# Reading a minibinder against an Rrf2 family regulator

Start with F30 of the target. It is a bulky aromatic residue on a helix, with the acid D29 just before it and the small residues A32, G33 and S34 just after. What should a binder place against a greasy ring in such mixed company?

The target is an Rrf2 family transcriptional regulator from bacteria. The site around F30 also takes in D23, Y24 and K25, and a second patch near the chain's end, from L142 to N146. The binder is a 93-residue minibinder, and its helices 1 and 2 supply the positions to watch. Everything here, from the structures to the binding effects, is predicted by computer; none of it has been measured at the bench.

Target sequence: MQISSRFTLAIHIFACVDTFKDDYKVTSDFIAGSTNVNPVIIRKILGQLKAAGLIEVARGTGGTTIAKPLSEITFLDIYRAVECVEENQLFHFHENPNTACPVGRNIHHVLDEKLDRVQKAMERELQSITLEDVREDLKKYLEQENNK

Starting binder: GKKKKGKKKKAREEKRAYARAFLQELFAMWRSFRRYGGPDERRELFALPQQAFALLENSDDPASLRRAEREARRLMARARKLLRKIKRQRKKR

Co-folded model of the target and the binder:
């Protein structure tokens, strides 16, 4: 199982918006230039982020703004906003195992708690990382570029 | 028919390539704009690239794209000239 590229694209979008907000109007086409991804995909992700209350988008060809402090936006918030997997789950159990088989009728009893434990561990880690952490790291790399 | 549809798809792809190349230049200049410009000067410095990009975004056929590219290049040349002027003024301090 892997988290889709929409997750890292969403973080890249936030980084673009935050970095350029005082200098440029950050539109979907502007972001597409930074990510090297089709603007249609960027607009889809922006719609997801807006629906989750994480950004605002001005009408027409308006720019994007971040709706809340970066320290209040976690990787878990972004994961939940942009991952279109059923109920934001890493694992999708196969449907209707055969209950006439002793393995089939018991496989949920065996796996459900284990899979939930893995899911919750992932969610705890995602919760611990904020967009402020991303901003601070990006700032360090940009400052390193200045000193070379 | 199909030939017209193919030409529109090709023109959109060409527009994206021009816009991407243009944005690369704009990204490369971004730090200089922030380093040397005061608040009002930075607004003018950044408005010219934004106008240039909007012209490319609004083109929708090969002829309009070529006109937009020419005007966008002119706007960026003005931005570079303005930046050079501001850098000279800041160095005199």

The starting binder has no dependable predicted placement on the target, so its own contacts can't be read. It is the first incumbent.

## R20Q + R31F + R35K + F46S

What happens when three arginines on helix 1 become glutamine, phenylalanine and lysine, and F46 on helix 2 becomes serine?

The mutant is predicted to bind better, and it becomes the incumbent. A readable interface now appears. Binder S46 hydrogen-bonds to the backbone of target D23 and also touches Y24. Binder F31 rests against target E145 and N146, K35 only grazes N146, and Q20 has no lasting contact. A small polar serine probably suits the polar surroundings of D23, but four mutations arrived together and their shares can't be separated.

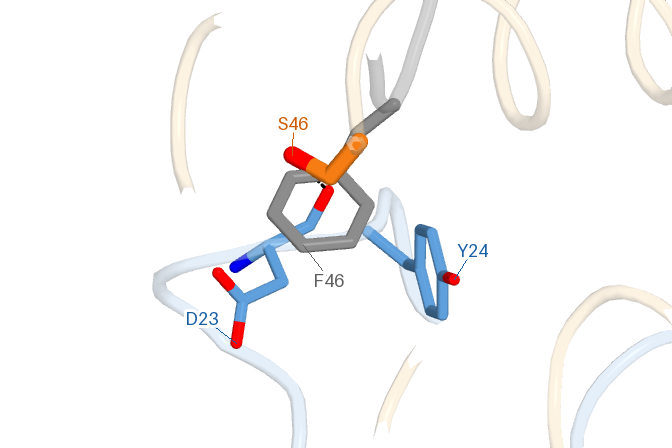
Close-up of F46S with target residues D23 and Y24; the old side chain is gray, the new one orange and the target's residues blue. Each close-up shows one of several predicted models, with close polar atoms joined by dashes; some don't hold up in repeat predictions, and the text doesn't count them.

## R16Q + P49E + R93Q

Next, R16 on helix 1 and R93 in the tail become glutamine, while P49 on helix 2 becomes glutamate. Does the interface notice?

The predicted effect is positive, and this mutant is the new incumbent. Binder P49 made only slight contact with target Y24; E49 hydrogen-bonds to it and lies against it. Q16 lightly touches target N38 and P39, and Q93 reaches nothing. Elsewhere, binder E57 gains contact with target T27, while W30 loses some against D23. The likeliest reason is that glutamate offers Y24 a polar partner that proline's side chain can't, though the trial doesn't isolate it.

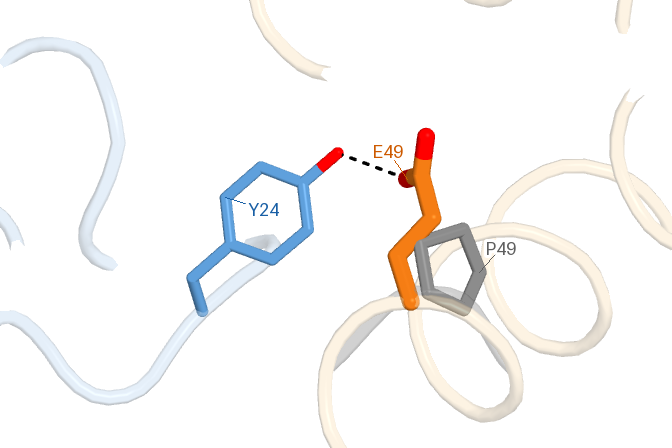
Close-up of P49E with target residue Y24.

## F27I + F31S

Can helix 1 do without two of its aromatic rings, with isoleucine at 27 and serine at 31?

This mutant is predicted to bind far worse, so the incumbent stays. In the incumbent, binder F27 nestles among target F20, F30, G33 and S34, and F31 covers L142, E145 and N146. The mutant has no trustworthy placement, so no new contacts can be described. Both mutations remove an aromatic ring, and serine is also much smaller and more polar, which may be why the interface is lost.

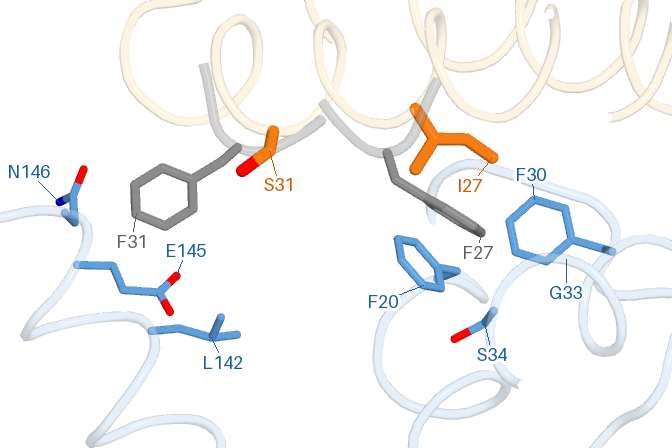
F27I and F31S laid onto the earlier design's pose, with target residues F20, F30, G33, S34, L142, E145 and N146.

## L23R + F31L + F33E + F53V

What if helix 1 takes arginine at 23, leucine at 31 and glutamate at 33, while helix 2 takes valine at 53?

Binding is predicted to be far weaker, and the incumbent is kept. Before the change, binder L23 meets target F30, F31 meets L142, E145 and N146, F33 meets D23 and Y24, and F53 meets D29 and F30. Afterwards no placement can be relied on. Two of the four mutations put a charge where a hydrophobic side chain had been, a plausible cause, but the blame can't be divided.

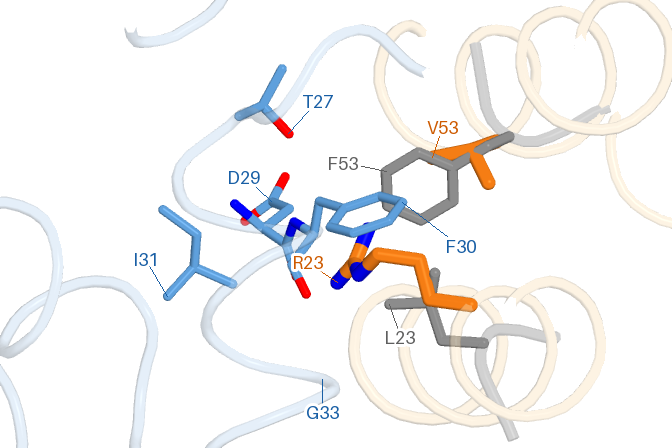
L23R and F53V laid onto the earlier design's pose, with target residues T27, D29, F30, I31 and G33.

## L23D + F33I + F53L

Does it go differently with aspartate at 23, isoleucine at 33 and leucine at 53?

The predicted effect is strongly negative, and the incumbent remains. The same three binder positions had been touching target F30, D23 with Y24, and D29 with F30, and again the prediction gives no usable pose. Aspartate at 23 would bring a negative charge to greasy F30 and its acidic neighbor D29, which probably hurts. The milder swaps at 33 and 53 can't be judged from this mutant.

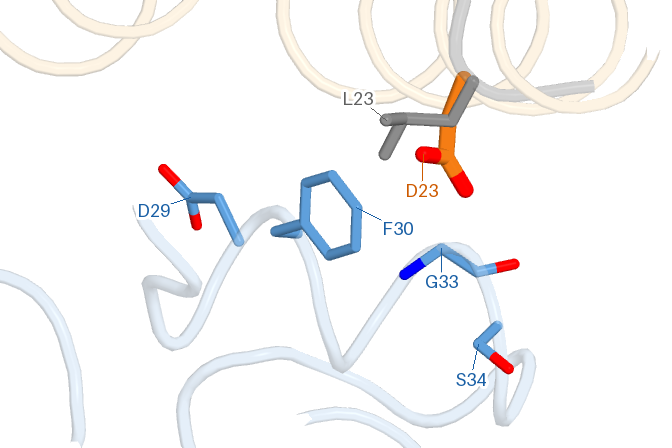
L23D laid onto the earlier design's pose, with target residues D29, F30, G33 and S34.

## Q20R + W30H + Q50L + F53P

Four positions change: Q20 to arginine and W30 to histidine on helix 1, Q50 to leucine and F53 to proline on helix 2. How does the mutant fare?

It is predicted to bind far worse, leaving the incumbent in place. Binder W30 had been touching target T19, F20, Y24 and L142 and hydrogen-bonding to D23. Q20 bonded to N36, Q50 to the backbone of K25, and F53 covered D29 and F30. None of this can be traced in the mutant. Proline tends to disrupt a helix, which may be enough to cause trouble, but losing the large tryptophan could matter as much.

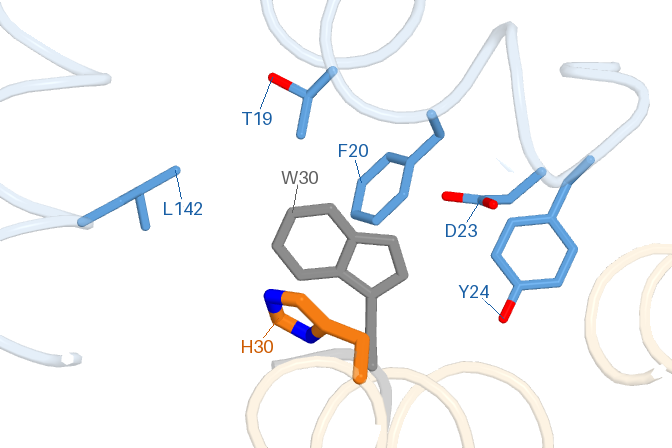
W30H laid onto the earlier design's pose, with target residues T19, F20, D23, Y24 and L142.

## F31Y + S46W + Q50Y

Would more aromatic surface serve, with tyrosine at 31 and 50 and tryptophan at 46?

The mutant is predicted to bind much more weakly, and the incumbent holds. Binder S46 and Q50 had each hydrogen-bonded to the target's backbone, at D23 and K25 respectively, and F31 had covered L142, E145 and N146. The mutant's placement is too uncertain to show what replaces them. Tryptophan is far bulkier than serine and may simply not fit beside D23 and Y24.

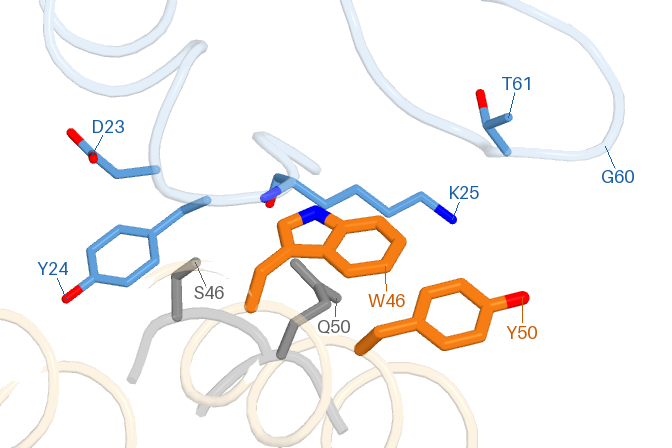
Close-up of S46W and Q50Y with target residues D23, Y24, K25, G60 and T61.

## Q20K + F53M

How do a lysine at 20 and a methionine at 53 do?

The predicted effect is negative, and large; the incumbent is unchanged. This time the contacts can be read. Binder K20 only brushes target N36, without the hydrogen bond Q20 made. M53 keeps a faint touch on F30 and leaves D29. Further off, S46 loses its packing against D23, and E57 loses T27. Methionine lacks phenylalanine's ring, which may explain its thinner contact with F30.

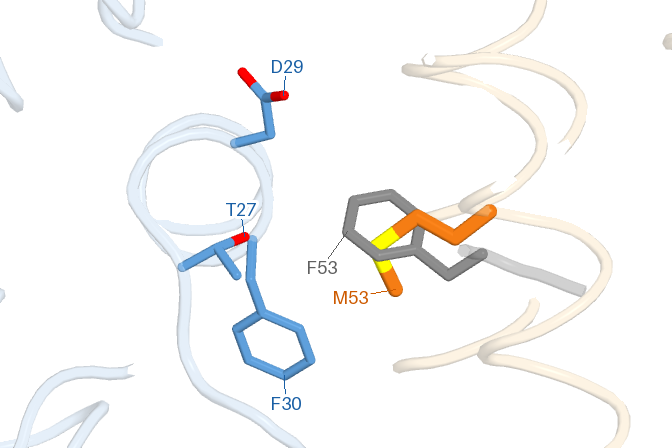
Close-up of F53M with target residues T27, D29 and F30.

## S46G + F53L

What if helix 2 carries glycine at 46 and leucine at 53?

The mutant is predicted to bind worse, though not as drastically as the last one, and the incumbent stays. Binder G46 has only light contact with target D23 and Y24, L53 finds no lasting partner, and E57 again loses T27. Glycine has no side chain, so it can't replace serine's hydrogen bond to the backbone of D23. That likely contributes, alongside the lost contact at 53.

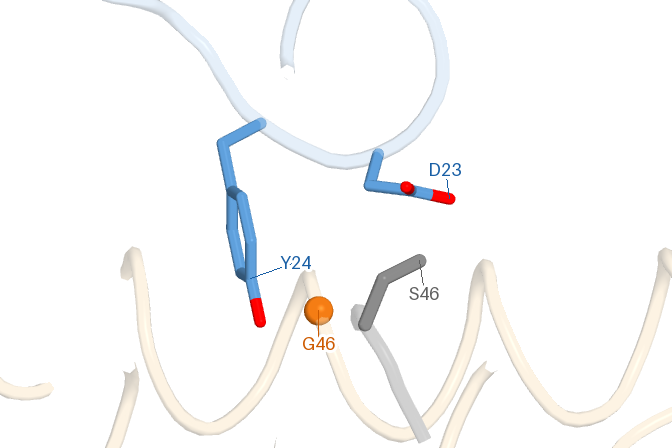
Close-up of S46G with target residues D23 and Y24.

## F27L + F53Y

One ring goes and another gains a hydroxyl: F27 becomes leucine and F53 becomes tyrosine. Is either tolerated?

Together they are predicted to bind far worse, so the incumbent survives. Binder F27 had sat among target F20, F30, G33 and S34, and F53 against D29 and F30; the mutant offers no reliable pose. Leucine is hydrophobic but not aromatic, so the missing ring at 27 is a reasonable suspect, with tyrosine's added polarity at 53 another.

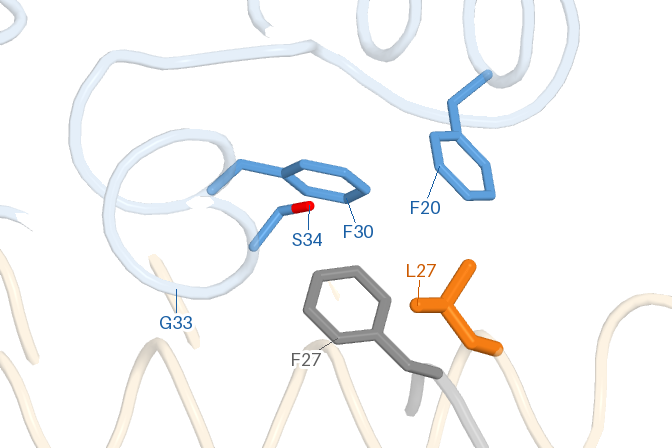
Close-up of F27L with target residues F20, F30, G33 and S34.

## A54D + L82R

Now a charge enters helix 2 at 54 and another enters helix 3 at 82. What do they bring?

The mutant is predicted to bind more tightly and becomes the incumbent. Binder A54 had no lasting contact, whereas D54 forms a salt bridge with target K25. R82 touches nothing on the target. There are costs: binder F31 lets go of L142, and F33 of D23 and Y24. The attraction between opposite charges at K25 probably helps, but L82R came along, so the gain can't be assigned to A54D alone.

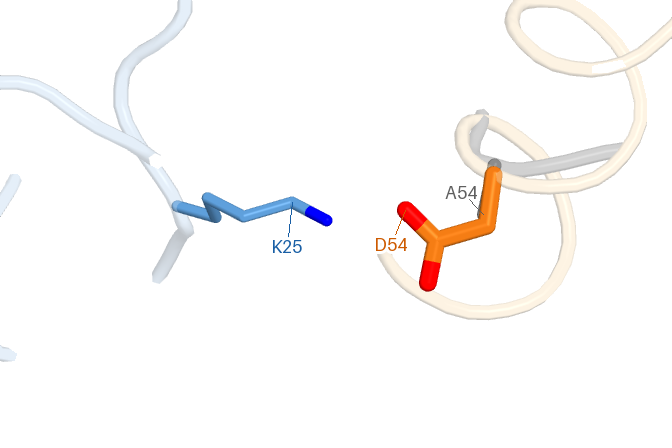
Close-up of A54D with target residue K25.

## A19L + F53L

Leucine returns at 53, this time with leucine at 19 on helix 1. Does the company matter?

This mutant is predicted to bind better, and it takes over as the incumbent. Binder L19 now lies against target D29, where A19 had no steady contact. L53 holds on to F30 but gives up D29, and K35 gains contact with N146. Leucine's larger hydrophobic side chain may let position 19 share the covering work. With two mutations together, this doesn't show that F53L helps by itself.

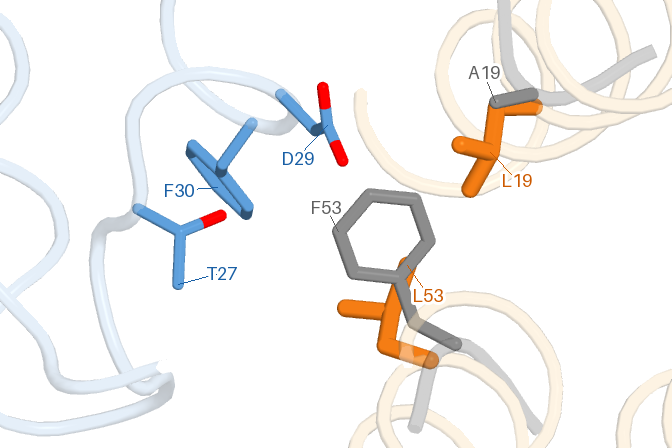
Close-up of F53L and A19L with target residues T27, D29 and F30.

## L23Y + F27Y

Can tyrosines at 23 and 27 on helix 1 add polar contacts while keeping bulk?

They do add them, yet the mutant is predicted to bind worse, and the incumbent stays. Binder Y23 hydrogen-bonds to the backbone of target D29 and F30, and Y27 to that of G33 and S34. But Y27 loses F30, L19 loses D29, Q20 loses its bond to N36, and E57 loses a salt bridge with K25. Perhaps those losses outweigh the gains; the contacts alone don't settle it.

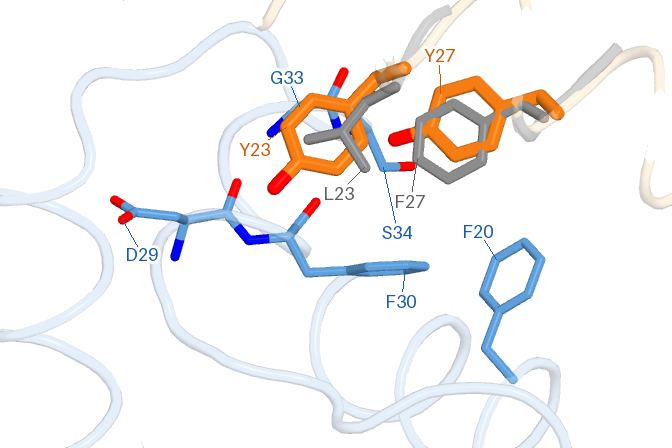
Close-up of F27Y and L23Y with target residues F20, D29, F30, G33 and S34.

## L19H + Q20F + L23K + F31K

What becomes of helix 1 with histidine at 19, phenylalanine at 20 and lysines at 23 and 31?

Binding is predicted to be far weaker, and the incumbent remains. Binder L19 had met target D29, L23 had met F30, F31 had met L142 and E145, and Q20 had bonded to N36 and the backbone of G33. No firm placement survives. Lysine at 23 sets a charge against F30's greasy ring, a likely problem, though any of the four could share the fault.

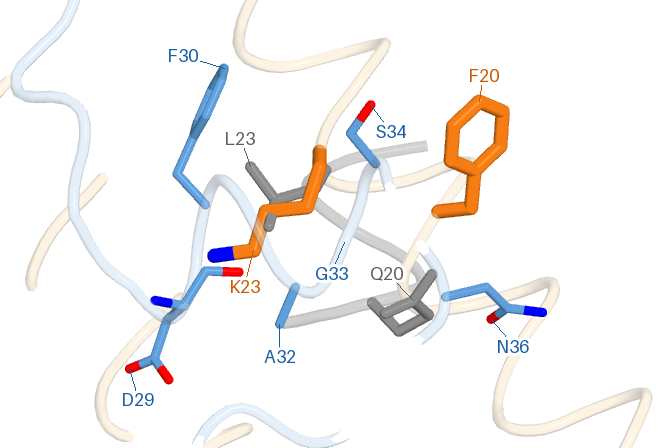
Close-up of L23K and Q20F with target residues D29, F30, A32, G33, S34 and N36.

## Q16D + Q20R

Finally, Q16 becomes aspartate and Q20 arginine. Do these helix 1 positions matter?

The predicted effect is about neutral, so the incumbent is retained. Binder D16 loses target P39, and R20 merely skims N36, without Q20's hydrogen bonds. Those losses would suggest weaker binding, and the contacts don't explain why it is not predicted.

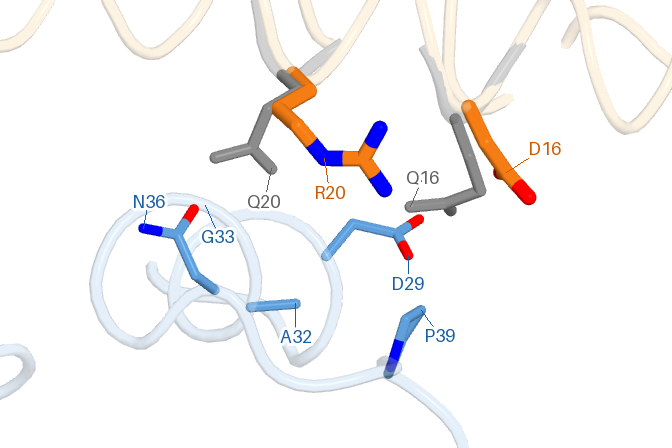
Close-up of Q20R and Q16D with target residues D29, A32, G33, N36 and P39.

## The design left standing

The overall best is the incumbent that gained A19L + F53L. It is predicted to bind far better than the starting binder, with a confident interface.

Final binder: GKKKKGKKKKAREEKQAYLQAFLQELFAMWFSFRKYGGPDERRELSALEQQALDLLENSDDPASLRRAEREARRLMARARKRLRKIKRQRKKQ

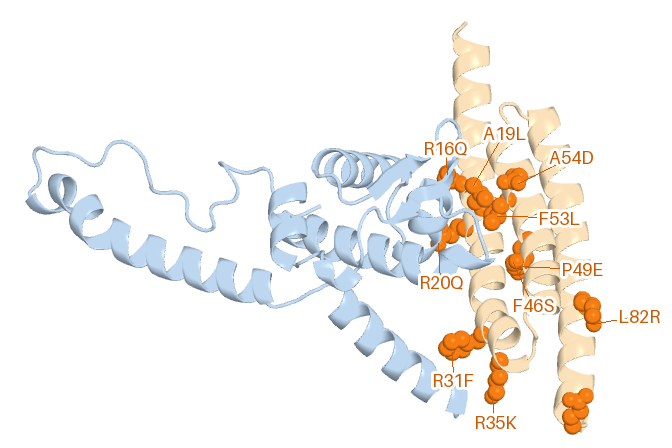
The whole final complex, target pale blue and binder pale orange, with side chains that differ from the start as orange spheres.

## What this target wants from a binder

The predictions favor a hydrophobic core on helix 1. Around target F30, keep leucine at 23 and phenylalanine at 27: every replacement tried at either position came in a mutant predicted to bind worse. Keep W30 over F20 and Y24, and F31 beside L142 and E145, with the caution that their replacements were always tested in company. Position 53 also needs a hydrophobic side chain against F30. Leucine serves there alongside L19, but not in the earlier combinations.

Helix 2 supplies the polar contacts: a small serine at 46 for the backbone of D23, glutamate at 49 for Y24, glutamine at 50 for the backbone of K25, and acids at 54 and 57 for K25 itself. E57 also sits close to acidic D29, a possible strain.

Avoid charges at 23, and be wary of bulk or glycine at 46 and proline at 53. Positions 16 and 20 look more forgiving, since changing both together made little predicted difference.